Designing a minibinder against bacterial 8-oxo-dGTP diphosphatase

Target, 8-oxo-dGTP diphosphatase: MDHHHVAIALISRHGRWLVQQRRAGVPLAGSWEFPGGKVEAGESGATALLREVMEEVGMAVTIDRALPPLTHDYADRRVTLHPFVCTATDAPVACEGQLLRWVTAEELANLEIPAANRALLSHLQAGEGAR

Starting binder: MSRRARIRRVLLRLAAQLERSNSRTVFDSVYEEARREVGDEALNRALERILRSLERRRASARRRRRYLYKFFLAYARNM

The two are predicted to dock like this:
């Protein structure tokens, strides 16, 4: 069984969190998610996070802290999410043509998000990284 | 000086060079120097992915310079 590691950026600004929605016609279209991506061989989770955030939303973030990893088993693979609480002062750019939103934890709870990401809501509702 | 501290200083110096010039020659020199001086496979792979993505989007020379600049700052900031 394949085991993938995914770095997840919890980017906050003014009590809101950056989320993105993939364009129609790509896998998982319509779901909202945090910026992030697969950690490559020989790469740390932090390095993967900075690379994916730059690639997807063009931001120079500061990693404030790492949250505990979350592992989820699918039928054909295991995925471990490595969440990082981040801040940034520059504006995001939709580098991949995706929709971008700044949402409160309450608004995010009402969005369509992957089940694995719902475990992160408790950290956002507790005020983690809300600045 | 530790390896992390040296890499951080190299990246900040290279970012400053990118900030001061729009030249394609400076961009190419900075990119190659970053690959050589850091010698970190993970960083080099990240740089290649970022540049490949910018090429796929047909990003201007100015946009490519700005993204490399911002990536160096982000990487150095988090070391």
């Amino acid at each position: 069984m394949d085991h993938h590691h995914v770095a997840i950026a919890l980017i906050s600004r003014h009590g809101r969190w950056l989320v993105q929605q993939r364009r129609a016609g790509v896998p998982l279209a319509g779901s909202w998610e945090f910026p992030g991506g697969k950690v490559e061989a020989g790469e740390s989770g932090a390095t993967a996070l900075l690379r994916e955030v730059m690639e997807e939303v063009g931001m120079a973030v500061t990693i404030d802290r790492a949250l505990p990893p979350l592992t989820h088993d699918y039928a054909d693979r295991r995925v471990t999410l490595h969440p990082f609480v981040c801040t940034a002062t520059d504006a995001p750019v939709a580098c991949e043509g995706q929709l971008l939103r700044w949402v409160t934890a309450e608004e995010l709870a009402n969005l369509e998000i992957p089940a694995a990401n719902r475990a992160l809501l408790s950290h956002l509702q507790a005020g983690e990284g809300a600045r | 000086m530790s390896r992390r501290a040296r890499i951080r200083r190299v990246l900040l110096r290279l970012a400053a060079q990118l900030e001061r010039s729009n030249s394609r020659t400076v961009f190419d020199s900075v990119y190659e120097e970053a690959r050589r001086e850091v010698g970190d496979e993970a960083l080099n792979r990240a740089l290649e992915r970022i540049l490949r993505s910018l090429e796929r989007r047909r990003a201007s020379a100015r946009r490519r310079r700005r993204y490399l600049y911002k990536f160096f700052l982000a990487y150095a900031r988090n070391m």

Every structure and outcome here is a computed prediction, not a laboratory measurement.

Step 1. How do the binder swaps Ala46Val + Lys70Arg affect binding?

Result: Negatively, the prediction says, so the starting design remains the baseline, the best design so far. Binder Ala46, in helix 3, rests against target Arg51. Binder Lys70, in helix 4, lies against target Met54 and Ala60, hydrogen-bonds to the Gly58 backbone and forms a salt bridge with Asp90. Larger side chains may crowd these sites, but the variant cannot be placed reliably, and neither swap can be singled out.

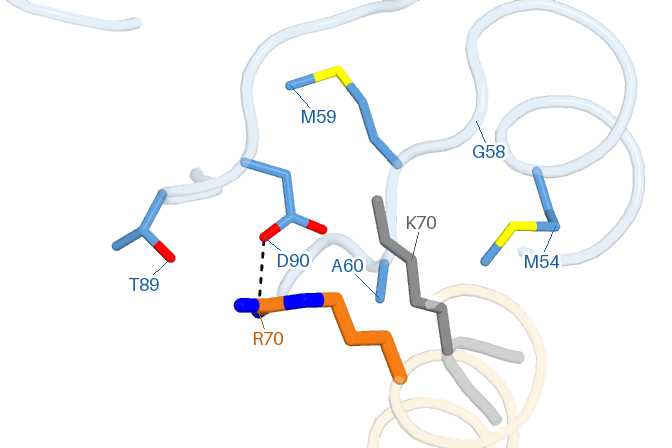
Lys70Arg near target Met54, Gly58 and Asp90, with the old side chain gray, the new one orange and target residues blue. In every panel, a dashed line is a polar contact in that particular model; some don't hold up in repeat predictions, and the text doesn't count them.

Step 2. Does Arg77Leu reduce the binder's affinity for the target?

Result: Yes, predicted affinity decreases, and the swap is dropped. Binder Arg77, in helix 4, touches target Thr62 and hydrogen-bonds to the backbone of target Ala60. Leucine's side chain cannot donate that bond, which may explain the loss, although its own contacts are uncertain.

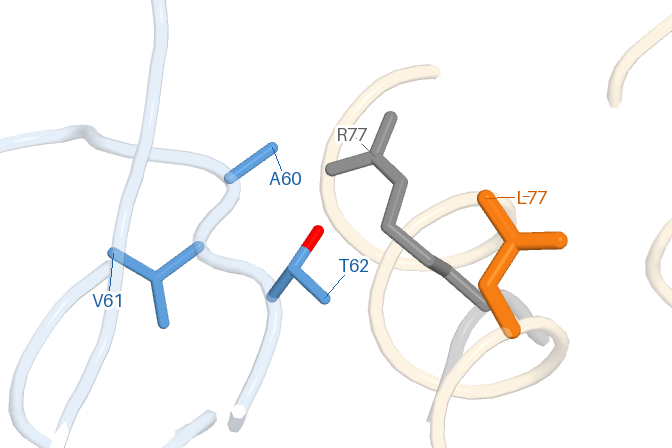
Arg77Leu beside target Ala60, Val61 and Thr62.

Step 3. Is Arg9Ala + Ala34Ile bad news for binding?

Result: No, predicted binding rises, and both swaps enter the baseline. These positions, in binder helices 1 and 2, make no lasting contact with the target before or after. The contacts therefore do not explain the gain, and either swap could be responsible.

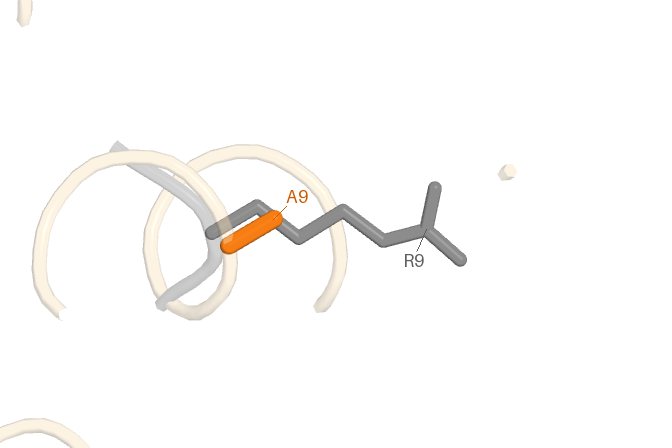
Arg9Ala, with no target residue close enough to draw.

Step 4. Would the Arg49Ser variant bind less well than the baseline?

Result: No, it is predicted to bind far better and becomes the new baseline. Binder Arg49, in helix 3, forms salt bridges with target Glu40, Glu52 and Glu55, but also brings its positive charge close to target Arg51. Serine still touches that arginine and hydrogen-bonds to target Glu55. Farther along the helix, binder Arg57 gains a salt bridge with target Glu96. A plausible reading is that a small, neutral side chain relieves repulsion and crowding, and that this is worth more than the salt bridges given up.

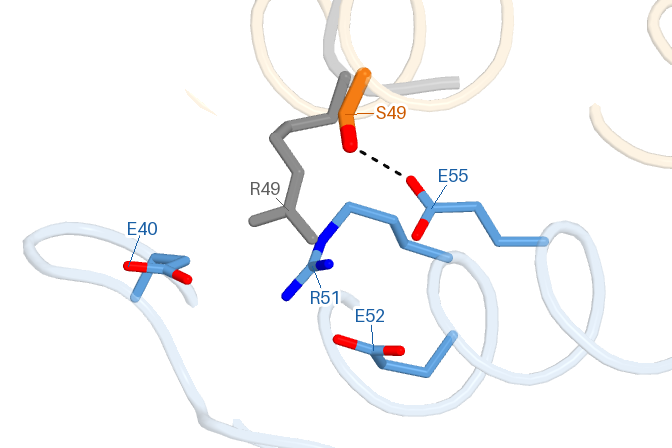
Arg49Ser among target Glu40, Arg51, Glu52 and Glu55.

Step 5. Does Ile50Leu + Phe71Tyr compromise recognition of the target?

Result: Yes, modelled recognition is badly compromised, and the baseline stays. In helix 3, binder Ile50 sits against target Arg51 and Met54, whereas leucine meets Met54 and Glu55. In helix 4, binder Phe71 covers target Leu50 and Met54, and tyrosine adds Arg51. Binder Arg45 gains a hydrogen bond to the target Gly42 backbone, but binder Ser49 and Tyr75 lose their packing against target Arg51 and Thr47, respectively. Altered branching or the added hydroxyl may disturb the fit around this hydrophobic patch.

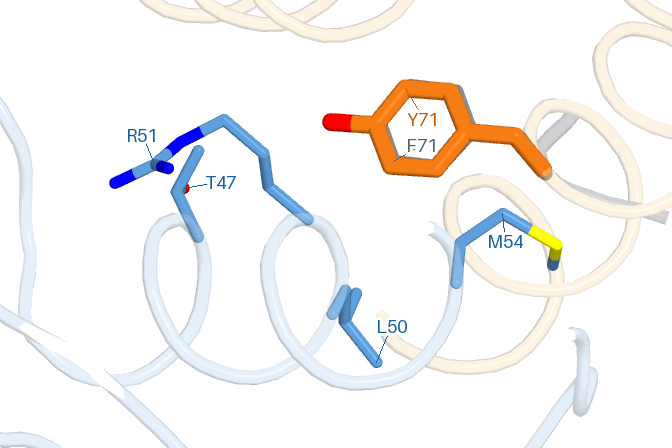
Phe71Tyr with target Thr47, Leu50, Arg51 and Met54.

Step 6. What is the impact of Thr25Gly + Ala61Gly on binding?

Result: Negligible, by prediction, and the pair is not kept. Neither binder position, in helices 2 and 4 respectively, steadily touches the target with either side chain. The salt bridge from binder Arg57 to target Glu96 disappears, which suggests that it is dispensable.

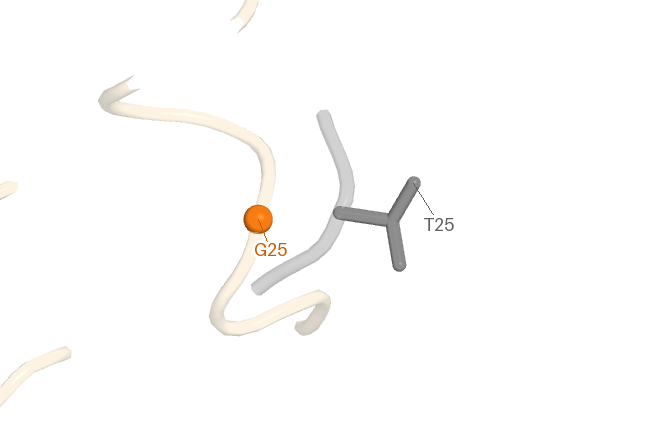
Thr25Gly, with no target residue near enough to show.

Step 7. Does Ser53Arg + Asn78Phe reduce affinity?

Result: Yes, predicted affinity falls sharply, and both swaps are discarded. Binder Ser53, in helix 3, lies against target Glu55. Binder Asn78, in helix 4, touches target Leu50 and Ile63 and hydrogen-bonds to the target backbone at Val61 and Ile63. An amide suits the exposed backbone of a strand, and a phenyl ring cannot bond in the same way. That loss or the extra bulk at either site could be responsible, but the variant has no dependable bound structure to settle it.

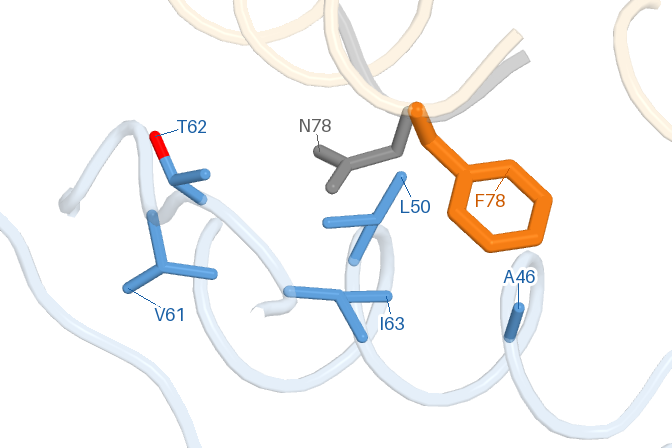
Asn78Phe near target Leu50, Val61, Thr62 and Ile63.

Step 8. Is Ile50Arg + Ser53His bad news for binding?

Result: Yes, predicted binding suffers greatly, so the baseline holds. The original binder residues lie against target Arg51, Met54 and Glu55, and where their replacements would sit is unclear. Arginine may bring an unwelcome positive charge toward target Arg51, while histidine may need more room than serine.

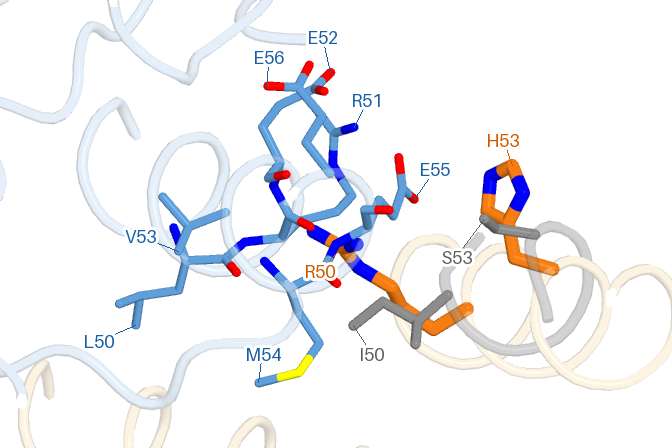
Ile50Arg + Ser53His laid onto the baseline's pose, near target Arg51, Met54 and Glu55.

Step 9. Would Val38Ile + Tyr67Arg bind less well than the baseline?

Result: No, it is expected to bind about as well, and it is not carried forward. Binder position 38, in helix 2, has no steady target contact. Binder Tyr67, in helix 4, leans on target Met54, Gly58 and Cys95. Arginine loses Cys95 but keeps the others and hydrogen-bonds to the target Met54 backbone. Binder Arg57 also stops packing against target Cys95. Arginine's long carbon chain may stand in for part of the ring.

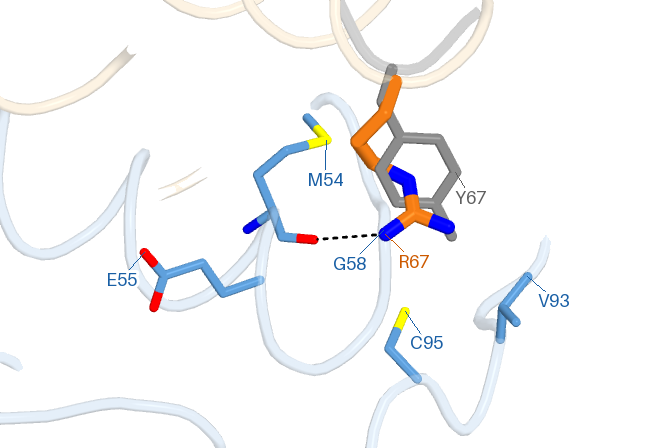
Tyr67Arg beside target Met54, Gly58 and Cys95.

Step 10. Does Thr25Gly + Glu48Ala compromise recognition?

Result: No, computed recognition is essentially unaffected, and the baseline is unchanged. Neither position engages the target consistently, even though binder Glu48 belongs to helix 3. Binder Arg57 again loses its salt bridge with target Glu96, and binder Lys70 loses its packing against target Asp90, at no evident cost.

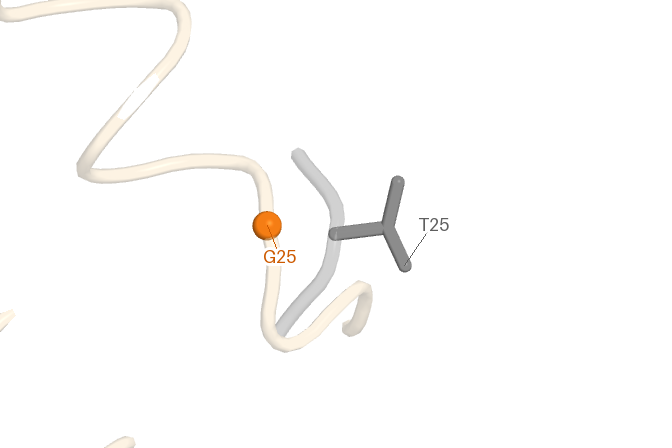
Thr25Gly, too far from the target for any of its residues to appear.

Step 11. How would you describe the impact of Phe71Trp + Ala74Glu on binding?

Result: Strongly negative in the prediction, so neither swap is kept. On helix 4, binder Phe71 meets target Leu50 and Met54, and binder Ala74 meets target Ala60. The variant finds no convincing position on the target. Tryptophan may be too large here, or glutamate may pay a price for burying its charge against a nonpolar surface.

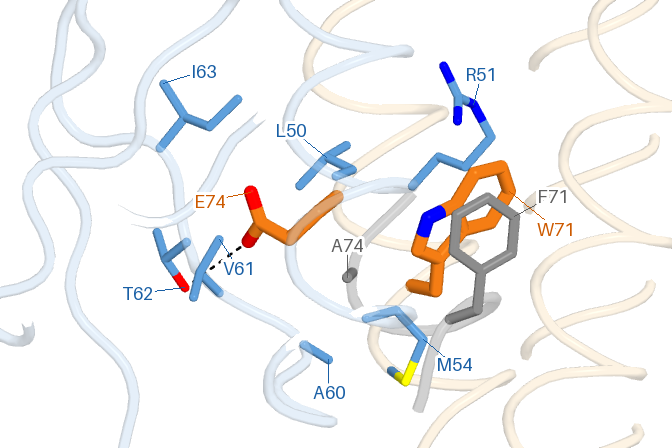
Phe71Trp + Ala74Glu with target Leu50, Met54, Ala60 and their neighbors.

Step 12. Does Arg57Gln + Lys70Arg lower the binder's affinity?

Result: Yes, modelled affinity drops a long way, and the pair is set aside. At binder position 57, glutamine still touches target Cys95 but loses the hydrogen bond to its backbone and all contact with target Glu96. At binder position 70, arginine keeps the bonds to target Gly58 and Asp90 but no longer lies against Met54, Met59 and Ala60. Since the Glu96 bridge seems dispensable in steps 6 and 10, the lost backbone bond or lost packing is the likelier cause.

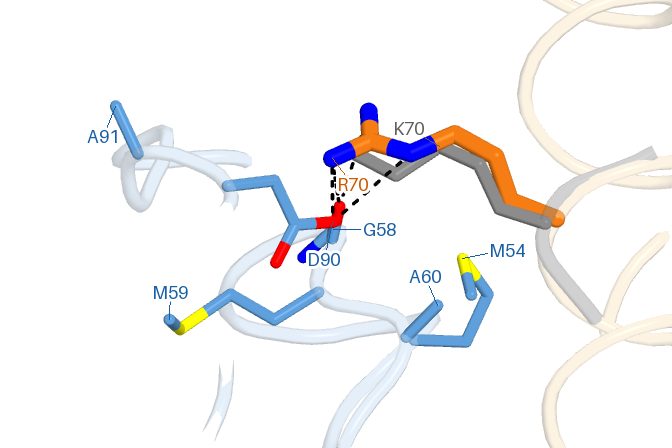
Lys70Arg among target Met54, Gly58, Met59, Ala60 and Asp90.

Step 13. Does Ser49Ala + Asn78Pro spell trouble for binding?

Result: Yes, predicted binding suffers heavily, and the baseline stands. Alanine lacks the hydroxyl that binder Ser49 offers target Glu55. Proline lacks the amide that suits binder Asn78 to the target backbone at Val61 and Ile63, and it can distort a helix. Either could matter, as the new contacts cannot be assigned with confidence.

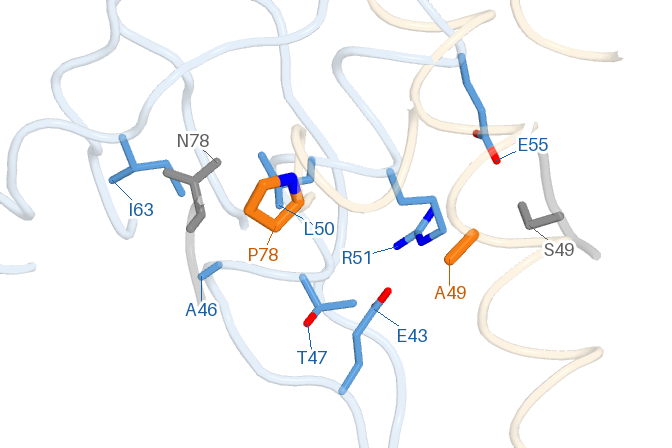
Ser49Ala + Asn78Pro laid onto the baseline's pose, near target Leu50, Arg51, Glu55 and Ile63.

Step 14. Would the Lys70Ala variant bind less well than the baseline?

Result: Yes, far less well by prediction, so lysine stays. Binder Lys70 runs along target Met54, Met59 and Ala60 while bonding to the Gly58 backbone and to Asp90. With alanine, no reliable complex emerges. This lone swap shows that the position matters, probably because lysine supplies both a nonpolar stalk and a charged tip.

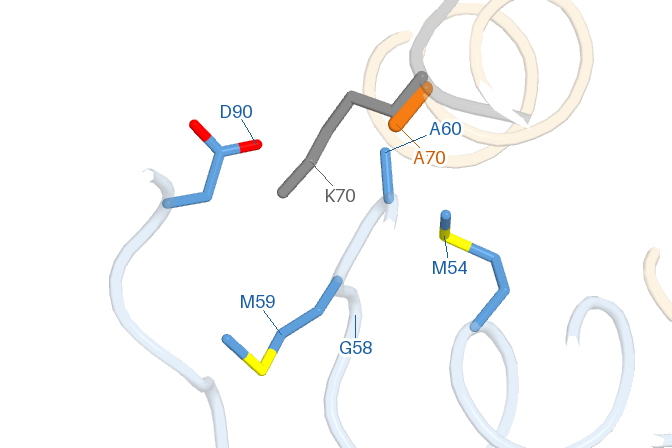
Lys70Ala facing target Met54, Gly58, Met59, Ala60 and Asp90.

Step 15. Does Ser49Arg + Tyr67Arg compromise recognition of the target?

Result: Yes, predicted recognition weakens, and the swaps are dropped. Binder Arg49 regains its salt bridges with target Glu40, Glu52 and Glu55, along with its closeness to the like-charged target Arg51. Binder Arg67 touches target Met54 and Gly58 but not Cys95. Steps 4 and 9 point to position 49 as the likelier cause.

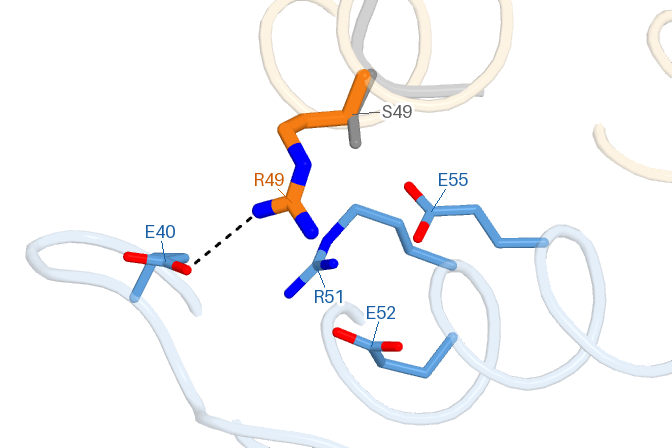
Ser49Arg among target Glu40, Arg51, Glu52 and Glu55.

Step 16. What impact does Tyr67Arg alone have on binding?

Result: A negligible one is predicted, and tyrosine is retained. Arginine again keeps contact with target Met54 and Gly58 while giving up Cys95. This tolerance supports the inference that binder Arg49 drives the decline in step 15.

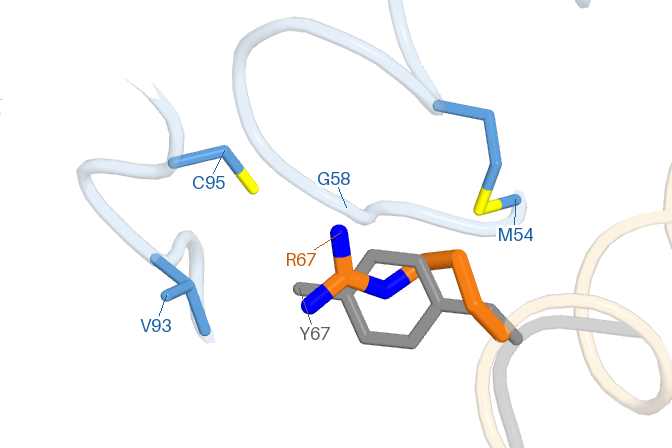
Tyr67Arg near target Met54, Gly58, Val93 and Cys95.

The best design overall carries Arg9Ala + Ala34Ile + Arg49Ser. It is predicted to bind far better than the start, with a confidently modelled interface.

Final binder: MSRRARIRAVLLRLAAQLERSNSRTVFDSVYEEIRREVGDEALNRALESILRSLERRRASARRRRRYLYKFFLAYARNM

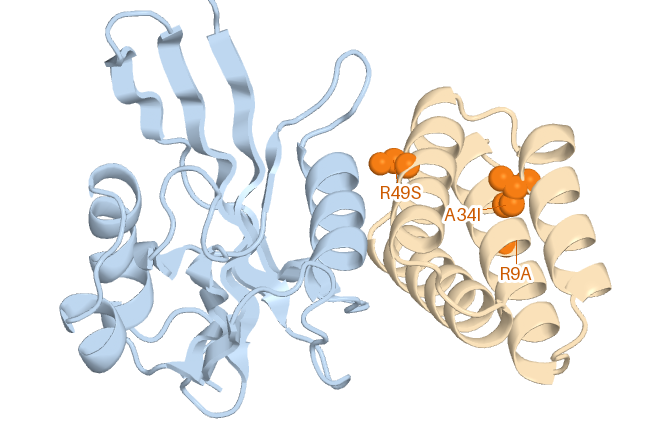
The whole final complex, with the target pale blue, the binder pale orange and the side chains changed by Arg9Ala + Ala34Ile + Arg49Ser as orange spheres.

The predictions favor a binder whose helices 3 and 4 cover the target helix around Leu50, Arg51 and Met54 and hydrogen-bond to nearby backbone. Single swaps give the firmest lessons. Binder position 49 does better with a small, polar serine than with arginine, position 70 needs the reach and charge that lysine provides, and position 77 prefers a hydrogen-bonding arginine to leucine.

Paired swaps suggest, less certainly, keeping the binder's hydrophobic Ile50 and Phe71, its small Ser53 and Ala74, and its backbone-bonding Arg57 and Asn78. Binder position 67 accepts tyrosine or arginine, and Ala9 with Ile34 is favored for reasons the contacts do not reveal. The predictions argue against placing positive charge beside target Arg51, enlarging closely packed side chains, removing hydrogen bonds to the target backbone, and assuming that a similar side chain will fit equally well.